# Side-chain swaps in a nanobody against a carbamoyl phosphate synthase domain

This site asks a binder to cover small, largely nonpolar residues while satisfying the amides, charges and exposed backbone among them, since burying a polar group without a partner is costly. The target is the MGS-like domain of the carbamoyl phosphate synthase large chain from Streptococcus pneumoniae serotype 4, and the binder is a 122-residue nanobody.

Target sequence: LHLPTFGNVVFTIADDAKEEALNLARRFQNIGYGILATEGTAAFFASHGLQAQPVGKIGDDDKDIPSFVRKGRIQAIINTVGTKRTADEDGEQIRRSAIEHGVPLFTALDTANAMLKVLESRSFVTEAI

Starting nanobody: QVQLQESGGGLVQAGGSLRLSCTTSGFTNDDYILSWFRQAPGEEREFVGAISLYNGTAYYADSVKGRFTISRDNAKNTFYLQMNSLKTEDTAVYYCAARDYNIRAGPPKTYWGQGTQVTVSS

Predicted starting complex, target first:
Amino acid sequence: LHLPTFGNVVFTIADDAKEEALNLARRFQNIGYGILATEGTAAFFASHGLQAQPVGKIGDDDKDIPSFVRKGRIQAIINTVGTKRTADEDGEQIRRSAIEHGVPLFTALDTANAMLKVLESRSFVTEAI
Amino acid sequence: QVQLQESGGGLVQAGGSLRLSCTTSGFTNDDYILSWFRQAPGEEREFVGAISLYNGTAYYADSVKGRFTISRDNAKNTFYLQMNSLKTEDTAVYYCAARDYNIRAGPPKTYWGQGTQVTVSS
């Protein structure tokens, strides 16, 4: 069985979406993606048996999300924005970095799920050939 | 090339302790996450815990949290799994693994050790 991989996906997930995001993260990992996550998301994933590499806080040295994006280490970002918040500077920095480097950013889990279904379908088609 | 070798497995009574070691070599960067997995007969390989090379933070599956501890000795290129309060359900082959997150070299790749048997008797 040969599954295509696109590298690493980073998850930054609000608390109320973490259970749904875990399902997505397992499915991404099952088709060969590496899973990175912010500290709180990584801890939640680990408590449920899913290995994810934690990333540093925005503004930390060279190991935060914008730095990994700049280094070409992130192929997709799944960032649930919480309900209305007036000061979401981290989300803006993540968005800017994704745009500058052409990295897909998904701010809704439904959209990320749709992309994942396509990737899962292509994996089966590639194998059949 | 990346190589991992486990040691320290054996037979231990329930309630006892055991420390596994994983000696590593061949890392070309610090974008690896080091992990322990286990596999009991007839079951799928199960995540036990991991330690990030970036900040040294260790993460654990709920089934082992509070009983197992992962640590590193960078001077010896070794990381450890300290297993305390062992139960018969902890019986398994334990594997250490390194996953390379440097995606510019291609898809993420996981390197596995050969495994070491841990048997917990009642």

All structures here are computer models, and every effect on binding is predicted from them, not measured. Numbering is sequential along each chain and follows no antibody scheme.

At the start, binder Ile33, Ser35 and Phe47 gather around target Gln51. Binder Tyr59 rests against a target helix, Tyr101 lies across strand residues Gly34 and Leu36 of the target, and binder Asp30 and Asp31 pair with target Lys63 and Arg73. Each candidate is compared with the parent sequence, the best design up to that point.

Candidate 1. With p.Ile33Tyr in CDR1 and p.Arg99Asn in CDR3, the design ranks far worse. In the parent sequence, binder Ile33 rests against target Gln51, and binder Arg99 hydrogen-bonds to the backbone of target Tyr33. The candidate has no reliably modelled pose. A bulky ring may crowd Gln51, but the swaps cannot be judged separately.

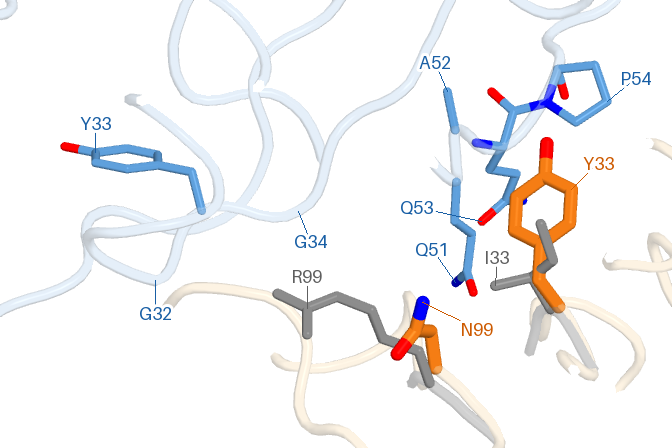
Close-up of p.Ile33Tyr and p.Arg99Asn near target Tyr33 and Gln51, with old side chains gray, new ones orange and target residues blue. In every panel, a dashed line is a polar contact in that particular model; a bond that most other predictions lack is treated as absent in the text.

Candidate 2. The CDR2 swaps p.Ser52Asn and p.Tyr54Leu are predicted to be severely damaging. Binder Ser52 ordinarily sits against target Pro54, and binder Tyr54 against target Lys63. A larger residue at the first position or a missing ring at the second could disturb that fit, though the new complex is too uncertain to tell.

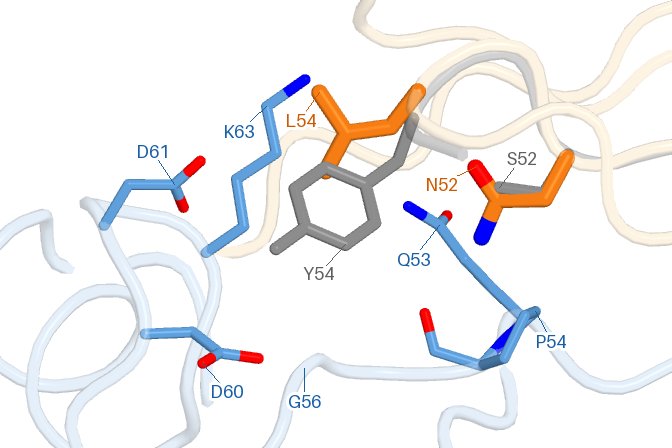
The swaps p.Ser52Asn and p.Tyr54Leu beside target Pro54 and Lys63.

Candidate 3. Computed binding goes up sharply with p.Ile103Thr in CDR3. Isoleucine only grazes target Gly7, Asn8 and Gln75, and threonine only grazes target Arg73, so the contacts do not explain the gain. A smaller, polar side chain may be easier to accommodate at this polar edge. This candidate becomes the parent sequence.

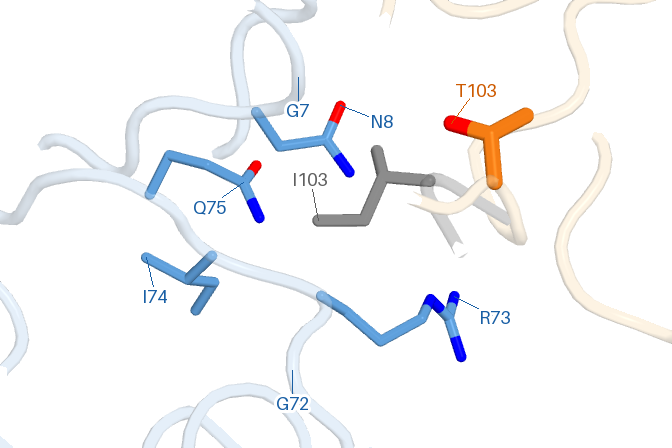
The swap p.Ile103Thr with target Gly7, Asn8, Arg73 and Gln75.

Candidate 4. Combining p.Asn102Gln and p.Pro108Thr in CDR3 makes the modelled interface deteriorate greatly. Glutamine keeps the hydrogen bond to target Arg73 but loses asparagine's packing against it. Proline lies against target Tyr33 and Gly34, whereas threonine merely brushes Gly7, Asn8 and Gly34. Looser packing at either position, or the loss of proline's rigidity, could be responsible.

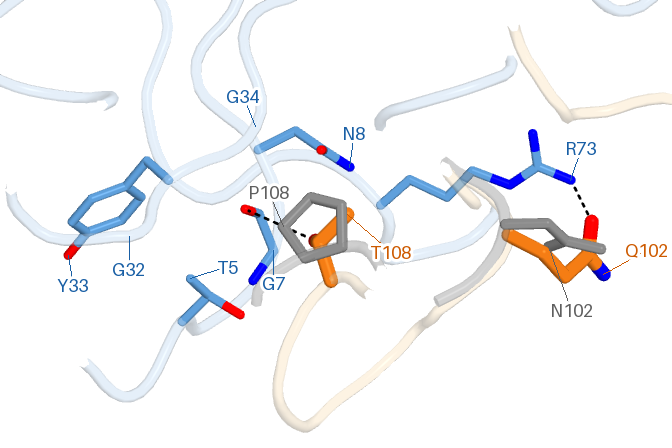
The swaps p.Asn102Gln and p.Pro108Thr near target Tyr33, Gly34 and Arg73.

Candidate 5. Together, p.Thr57Lys in CDR2 and p.Ala105Gly in CDR3 are predicted to boost binding. Threonine has no lasting target contact, while the longer, positive lysine forms a salt bridge with Glu39 on a target helix. Glycine gives up alanine's faint touch on target Phe6, and binder Tyr59 loses contact with target Ala46. The salt bridge is a plausible contributor, although it is not tested alone. Both swaps are carried forward.

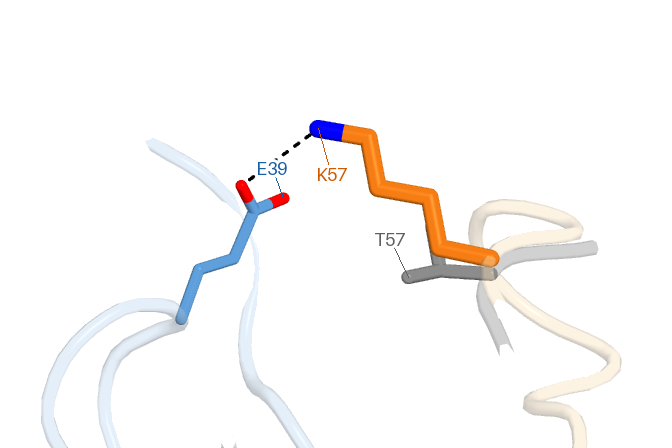
The swap p.Thr57Lys and target Glu39.

Candidate 6. The CDR3 pair p.Tyr101Phe and p.Gly105Phe ranks worse. Binder Phe101 retains the backbone hydrogen bond to target Asn8 and the packing against Gly34, Leu36 and Gln53, and adds Ile35. Without a hydroxyl, it loses the hydrogen bond to target Gln51. Binder Phe105 finds no stable partner. The cost could come from reduced polarity at 101 or unused bulk at 105.

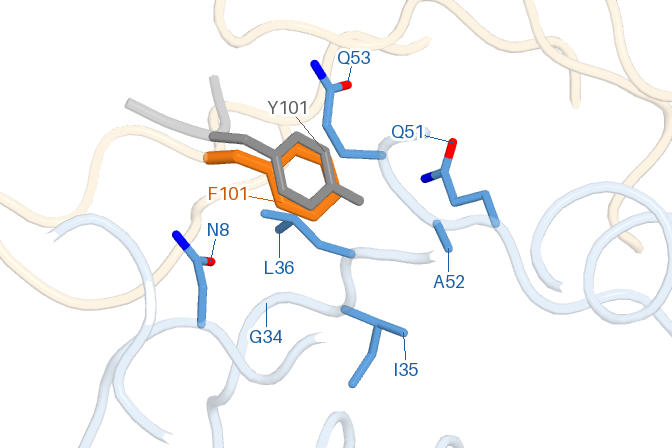
The swap p.Tyr101Phe among target Gly34, Leu36, Gln51 and Gln53.

Candidate 7. On its own, p.Ile33Val is predicted to be tolerated, with essentially no change in rank. Valine meets target Gln51 and Gln53 as isoleucine does, and binder Tyr59 regains target Ala46. Isoleucine's extra carbon seems to add little here. The parent sequence stays as it is.

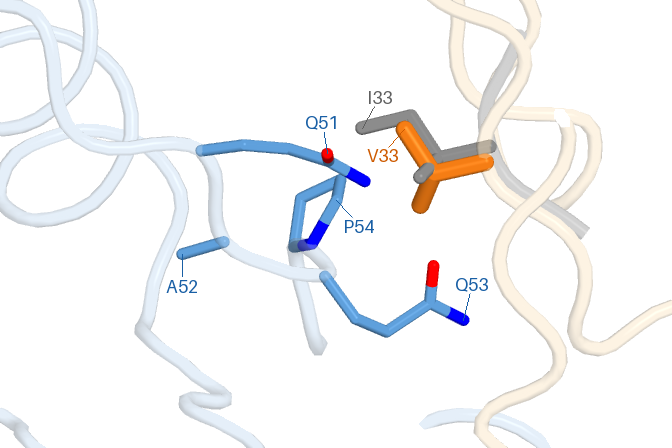
The swap p.Ile33Val beside target Gln51 and Gln53.

Candidate 8. Computed binding goes down steeply with p.Arg99Tyr and p.Gly106Ala in CDR3. Binder Arg99 now only skims target Tyr33 and Gln51, and binder Gly106 skims target Phe6. Such light contacts do not account for the drop, and the candidate yields no dependable pose. Either swap might alter the shape of the loop.

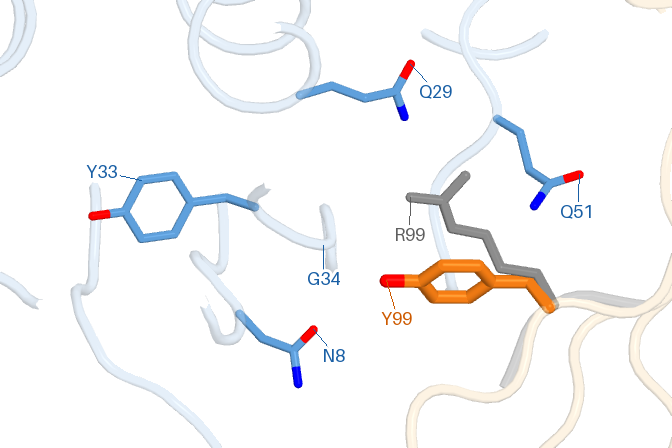
The swap p.Arg99Tyr near target Gln29, Tyr33 and Gln51.

Candidate 9. The single swap p.Tyr101Leu is predicted to diminish binding greatly. Leucine keeps the backbone bond to target Asn8 and touches Leu36 and Phe68, but loses Gly34, Gln53 and the hydrogen bond to Gln51. Elsewhere, binder Phe37 replaces Ile33 against target Gln51, binder Pro108 gains target Gly7, and binder Asp62 loses its backbone bond to target Ser47. A branched hydrocarbon seems to suit this partly polar patch poorly, shifting the wider interface.

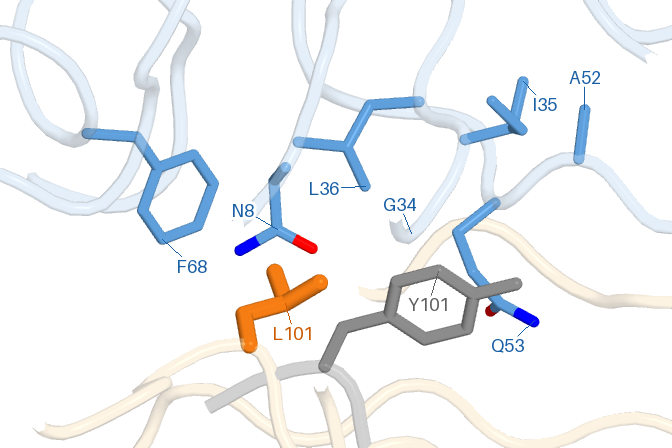
The swap p.Tyr101Leu with target Asn8, Leu36 and Phe68.

Candidate 10. With p.Tyr59Met in CDR2 and p.Pro108Asn in CDR3, the modelled interface deteriorates. Methionine still covers target Ala42 and Pro54 but trades Ala43 for Ala46. Asparagine replaces proline's packing against target Tyr33 and Gly34 with hydrogen bonds to Asn8 and the Gly7 backbone. These bonds apparently do not make up for what one or both rings provide.

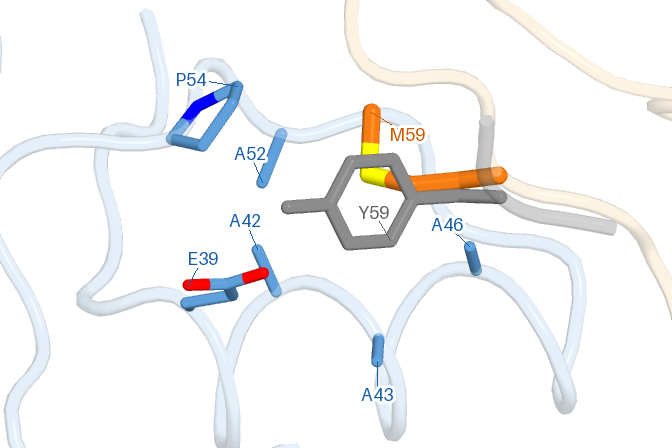
The swap p.Tyr59Met against target Ala42, Ala43, Ala46 and Pro54.

Candidate 11. The design carrying p.Ser35His in CDR1 and p.Tyr54Arg in CDR2 ranks far worse. In the parent sequence, Ser35 hydrogen-bonds to target Gln51, while binder Tyr54 lies against target Val55 and Lys63 and bonds to Asp60. No trustworthy pose emerges. Histidine may be too large, or arginine may be repelled by Lys63.

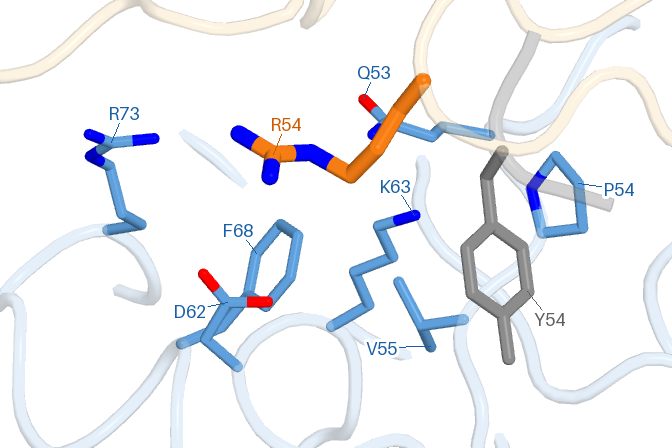
The swap p.Tyr54Arg near target Val55, Lys63 and Phe68.

Candidate 12. Computed binding holds about level with p.Ala50Ser in CDR2 and p.Tyr101Gln in CDR3. Binder position 50 hardly reaches target Gln51 in either form. Binder Gln101 keeps target Asn8 and Gly34 as partners and hydrogen-bonds to Gln53 and the Ile35 backbone. These bonds may offset its lost contacts with Leu36 and Gln51, which leucine's side chain has no means of doing. Binder Tyr54 also loses target Val55. Neither swap is kept.

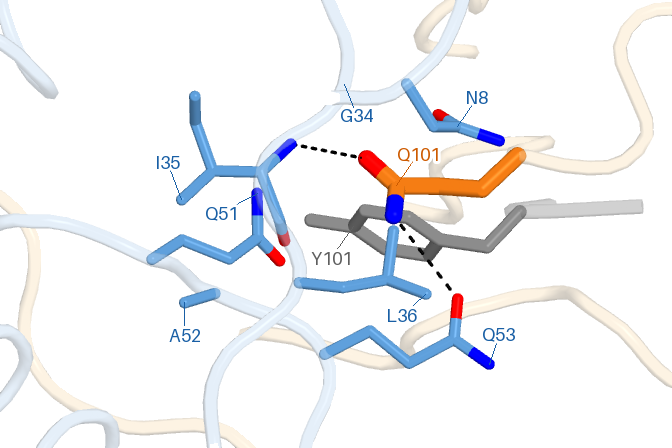
The swap p.Tyr101Gln among target Asn8, Gly34, Ile35 and Gln53.

Candidate 13. Pairing p.Tyr59Trp with p.Gly105Arg is predicted to be highly damaging. Binder Tyr59 fits against target Ala42, Ala43 and Pro54, while binder Gly105 has no regular partner. Tryptophan could overfill the space beside the helix, or replacing glycine could strain CDR3. With the candidate's placement uncertain, both remain conjecture.

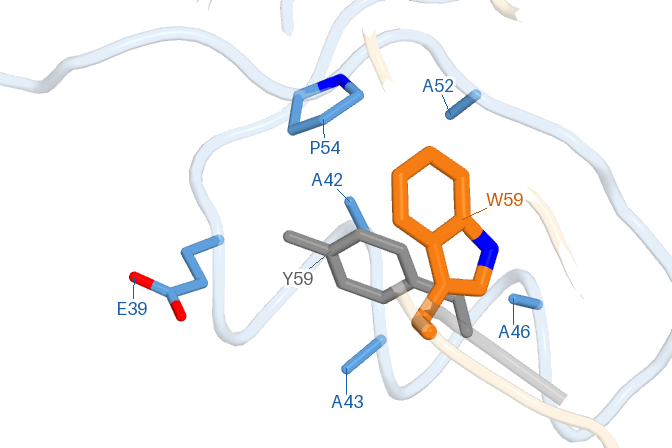
The swap p.Tyr59Trp beside target Ala42, Ala43 and Pro54.

Candidate 14. The swaps p.Tyr54Ser and p.Pro108Thr send computed binding far down. They remove the ring that meets target Val55 and Lys63 and the ring that meets target Tyr33 and Gly34, and the complex cannot be modelled reliably. Each replacement of binder Pro108 so far accompanies a loss, but always alongside another swap.

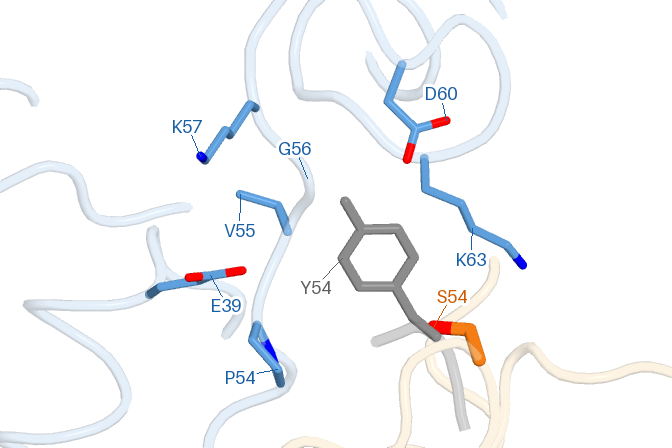
The swap p.Tyr54Ser with target Val55, Asp60 and Lys63.

Candidate 15. The conservative swap p.Arg99Lys ranks about the same. Lysine keeps the positive charge and lightly touches target Gln29 and Gln51, where arginine touches Tyr33 and Gln51. Binder Tyr101 loses its hydrogen bond to target Gln51, which suggests that this bond is dispensable and may not explain candidate 6. The parent sequence is unchanged.

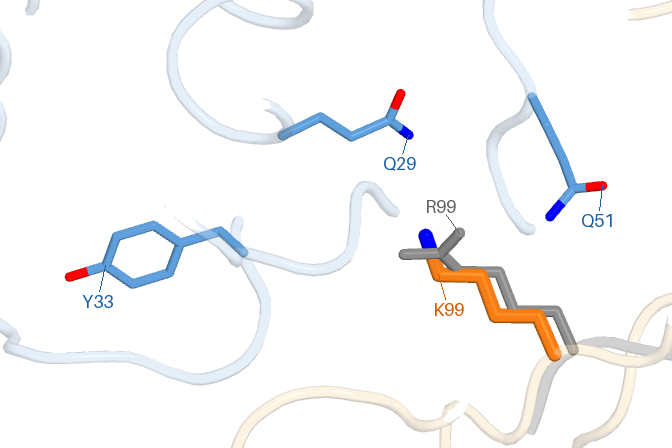
The swap p.Arg99Lys near target Gln29, Tyr33 and Gln51.

Candidate 16. Together, p.Asp30Trp in CDR1 and p.Tyr54Gln in CDR2 are predicted to be tolerated, without a gain. Binder Asp30 by now scarcely reaches target Lys63, and tryptophan stays similarly peripheral. Binder Gln54 exchanges tyrosine's contacts for packing against target Phe68 and a hydrogen bond from its own backbone to Lys63. Tyrosine is thus replaceable in this pairing, though neither swap is retained.

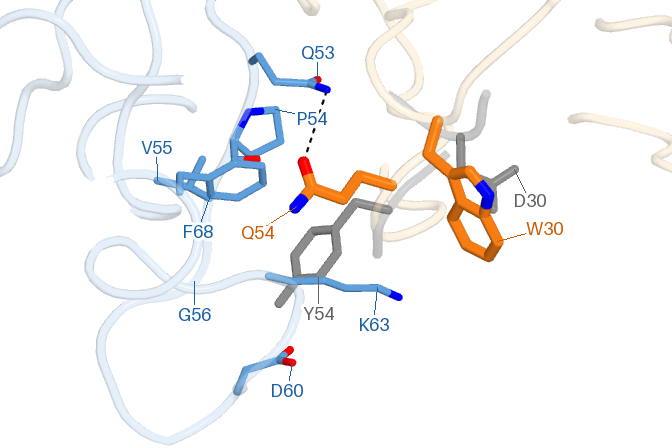
The swaps p.Asp30Trp and p.Tyr54Gln near target Gln53, Lys63 and Phe68.

Candidate 17. With p.Ile33Gln and p.Arg99Lys, the modelled interface improves. Binder Gln33 preserves the packing against target Gln51 and Gln53 and adds hydrogen bonds to Gln51 and the Ala52 backbone. Binder Ser35 and Tyr101 lose their bonds to target Gln51, and binder Lys99 remains marginal. Since p.Arg99Lys alone is neutral, the gain probably comes from glutamine, whose amide can both donate and accept hydrogen bonds along this loop. Both swaps are kept.

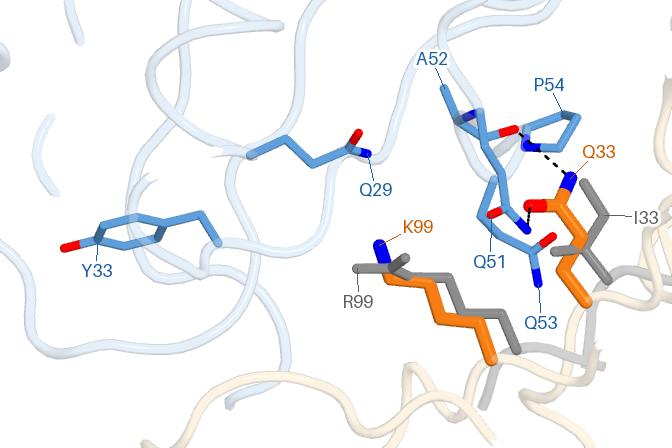
The swaps p.Ile33Gln and p.Arg99Lys with target Gln29, Gln51, Ala52 and Gln53.

Candidate 17 is the best of the series. It carries p.Ile33Gln, p.Thr57Lys, p.Arg99Lys, p.Ile103Thr and p.Ala105Gly, ranks far better than the start, and has a confidently predicted interface.

Final nanobody: QVQLQESGGGLVQAGGSLRLSCTTSGFTNDDYQLSWFRQAPGEEREFVGAISLYNGKAYYADSVKGRFTISRDNAKNTFYLQMNSLKTEDTAVYYCAAKDYNTRGGPPKTYWGQGTQVTVSS

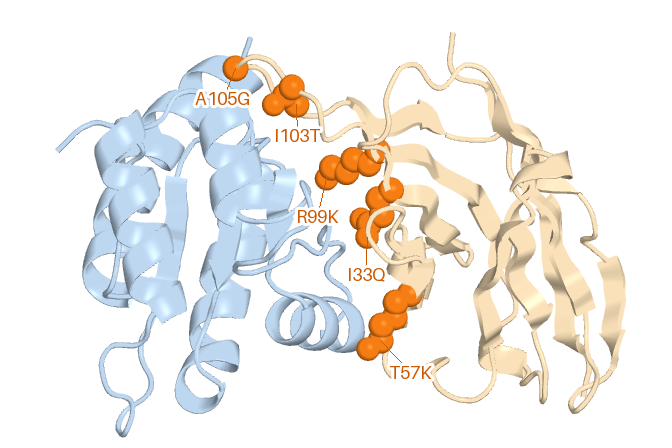
The whole final complex, with the target pale blue, the binder pale orange and side chains that differ from the start as orange spheres.

The predictions favor a binder that combines close packing with hydrogen bonding around target Gln51 to Gln53. At binder position 33, glutamine appears preferable to isoleucine or valine. At 101, tyrosine serves, as does glutamine in the pairing tried, suggesting a need for reach and a polar tip. Binder Phe47 and Tyr59 cover the alanine-rich target helix, and binder Pro107 and Pro108 cover the patch around target Phe6 and Gly32 to Gly34.

Around these contacts, the favored design pairs binder Lys57 with target Glu39, binder Asp31 and Asn102 with target Arg73, and the backbone of binder Tyr60 and Asp62 with target Ser47. Threonine is strongly preferred to isoleucine at binder position 103, despite making little contact.

The clearest thing to avoid is leucine at binder position 101. Paired swaps argue more tentatively against removing binder Pro108, replacing Tyr59, putting leucine, serine or arginine at 54, or adding bulk at 35, 52, 105 and 106.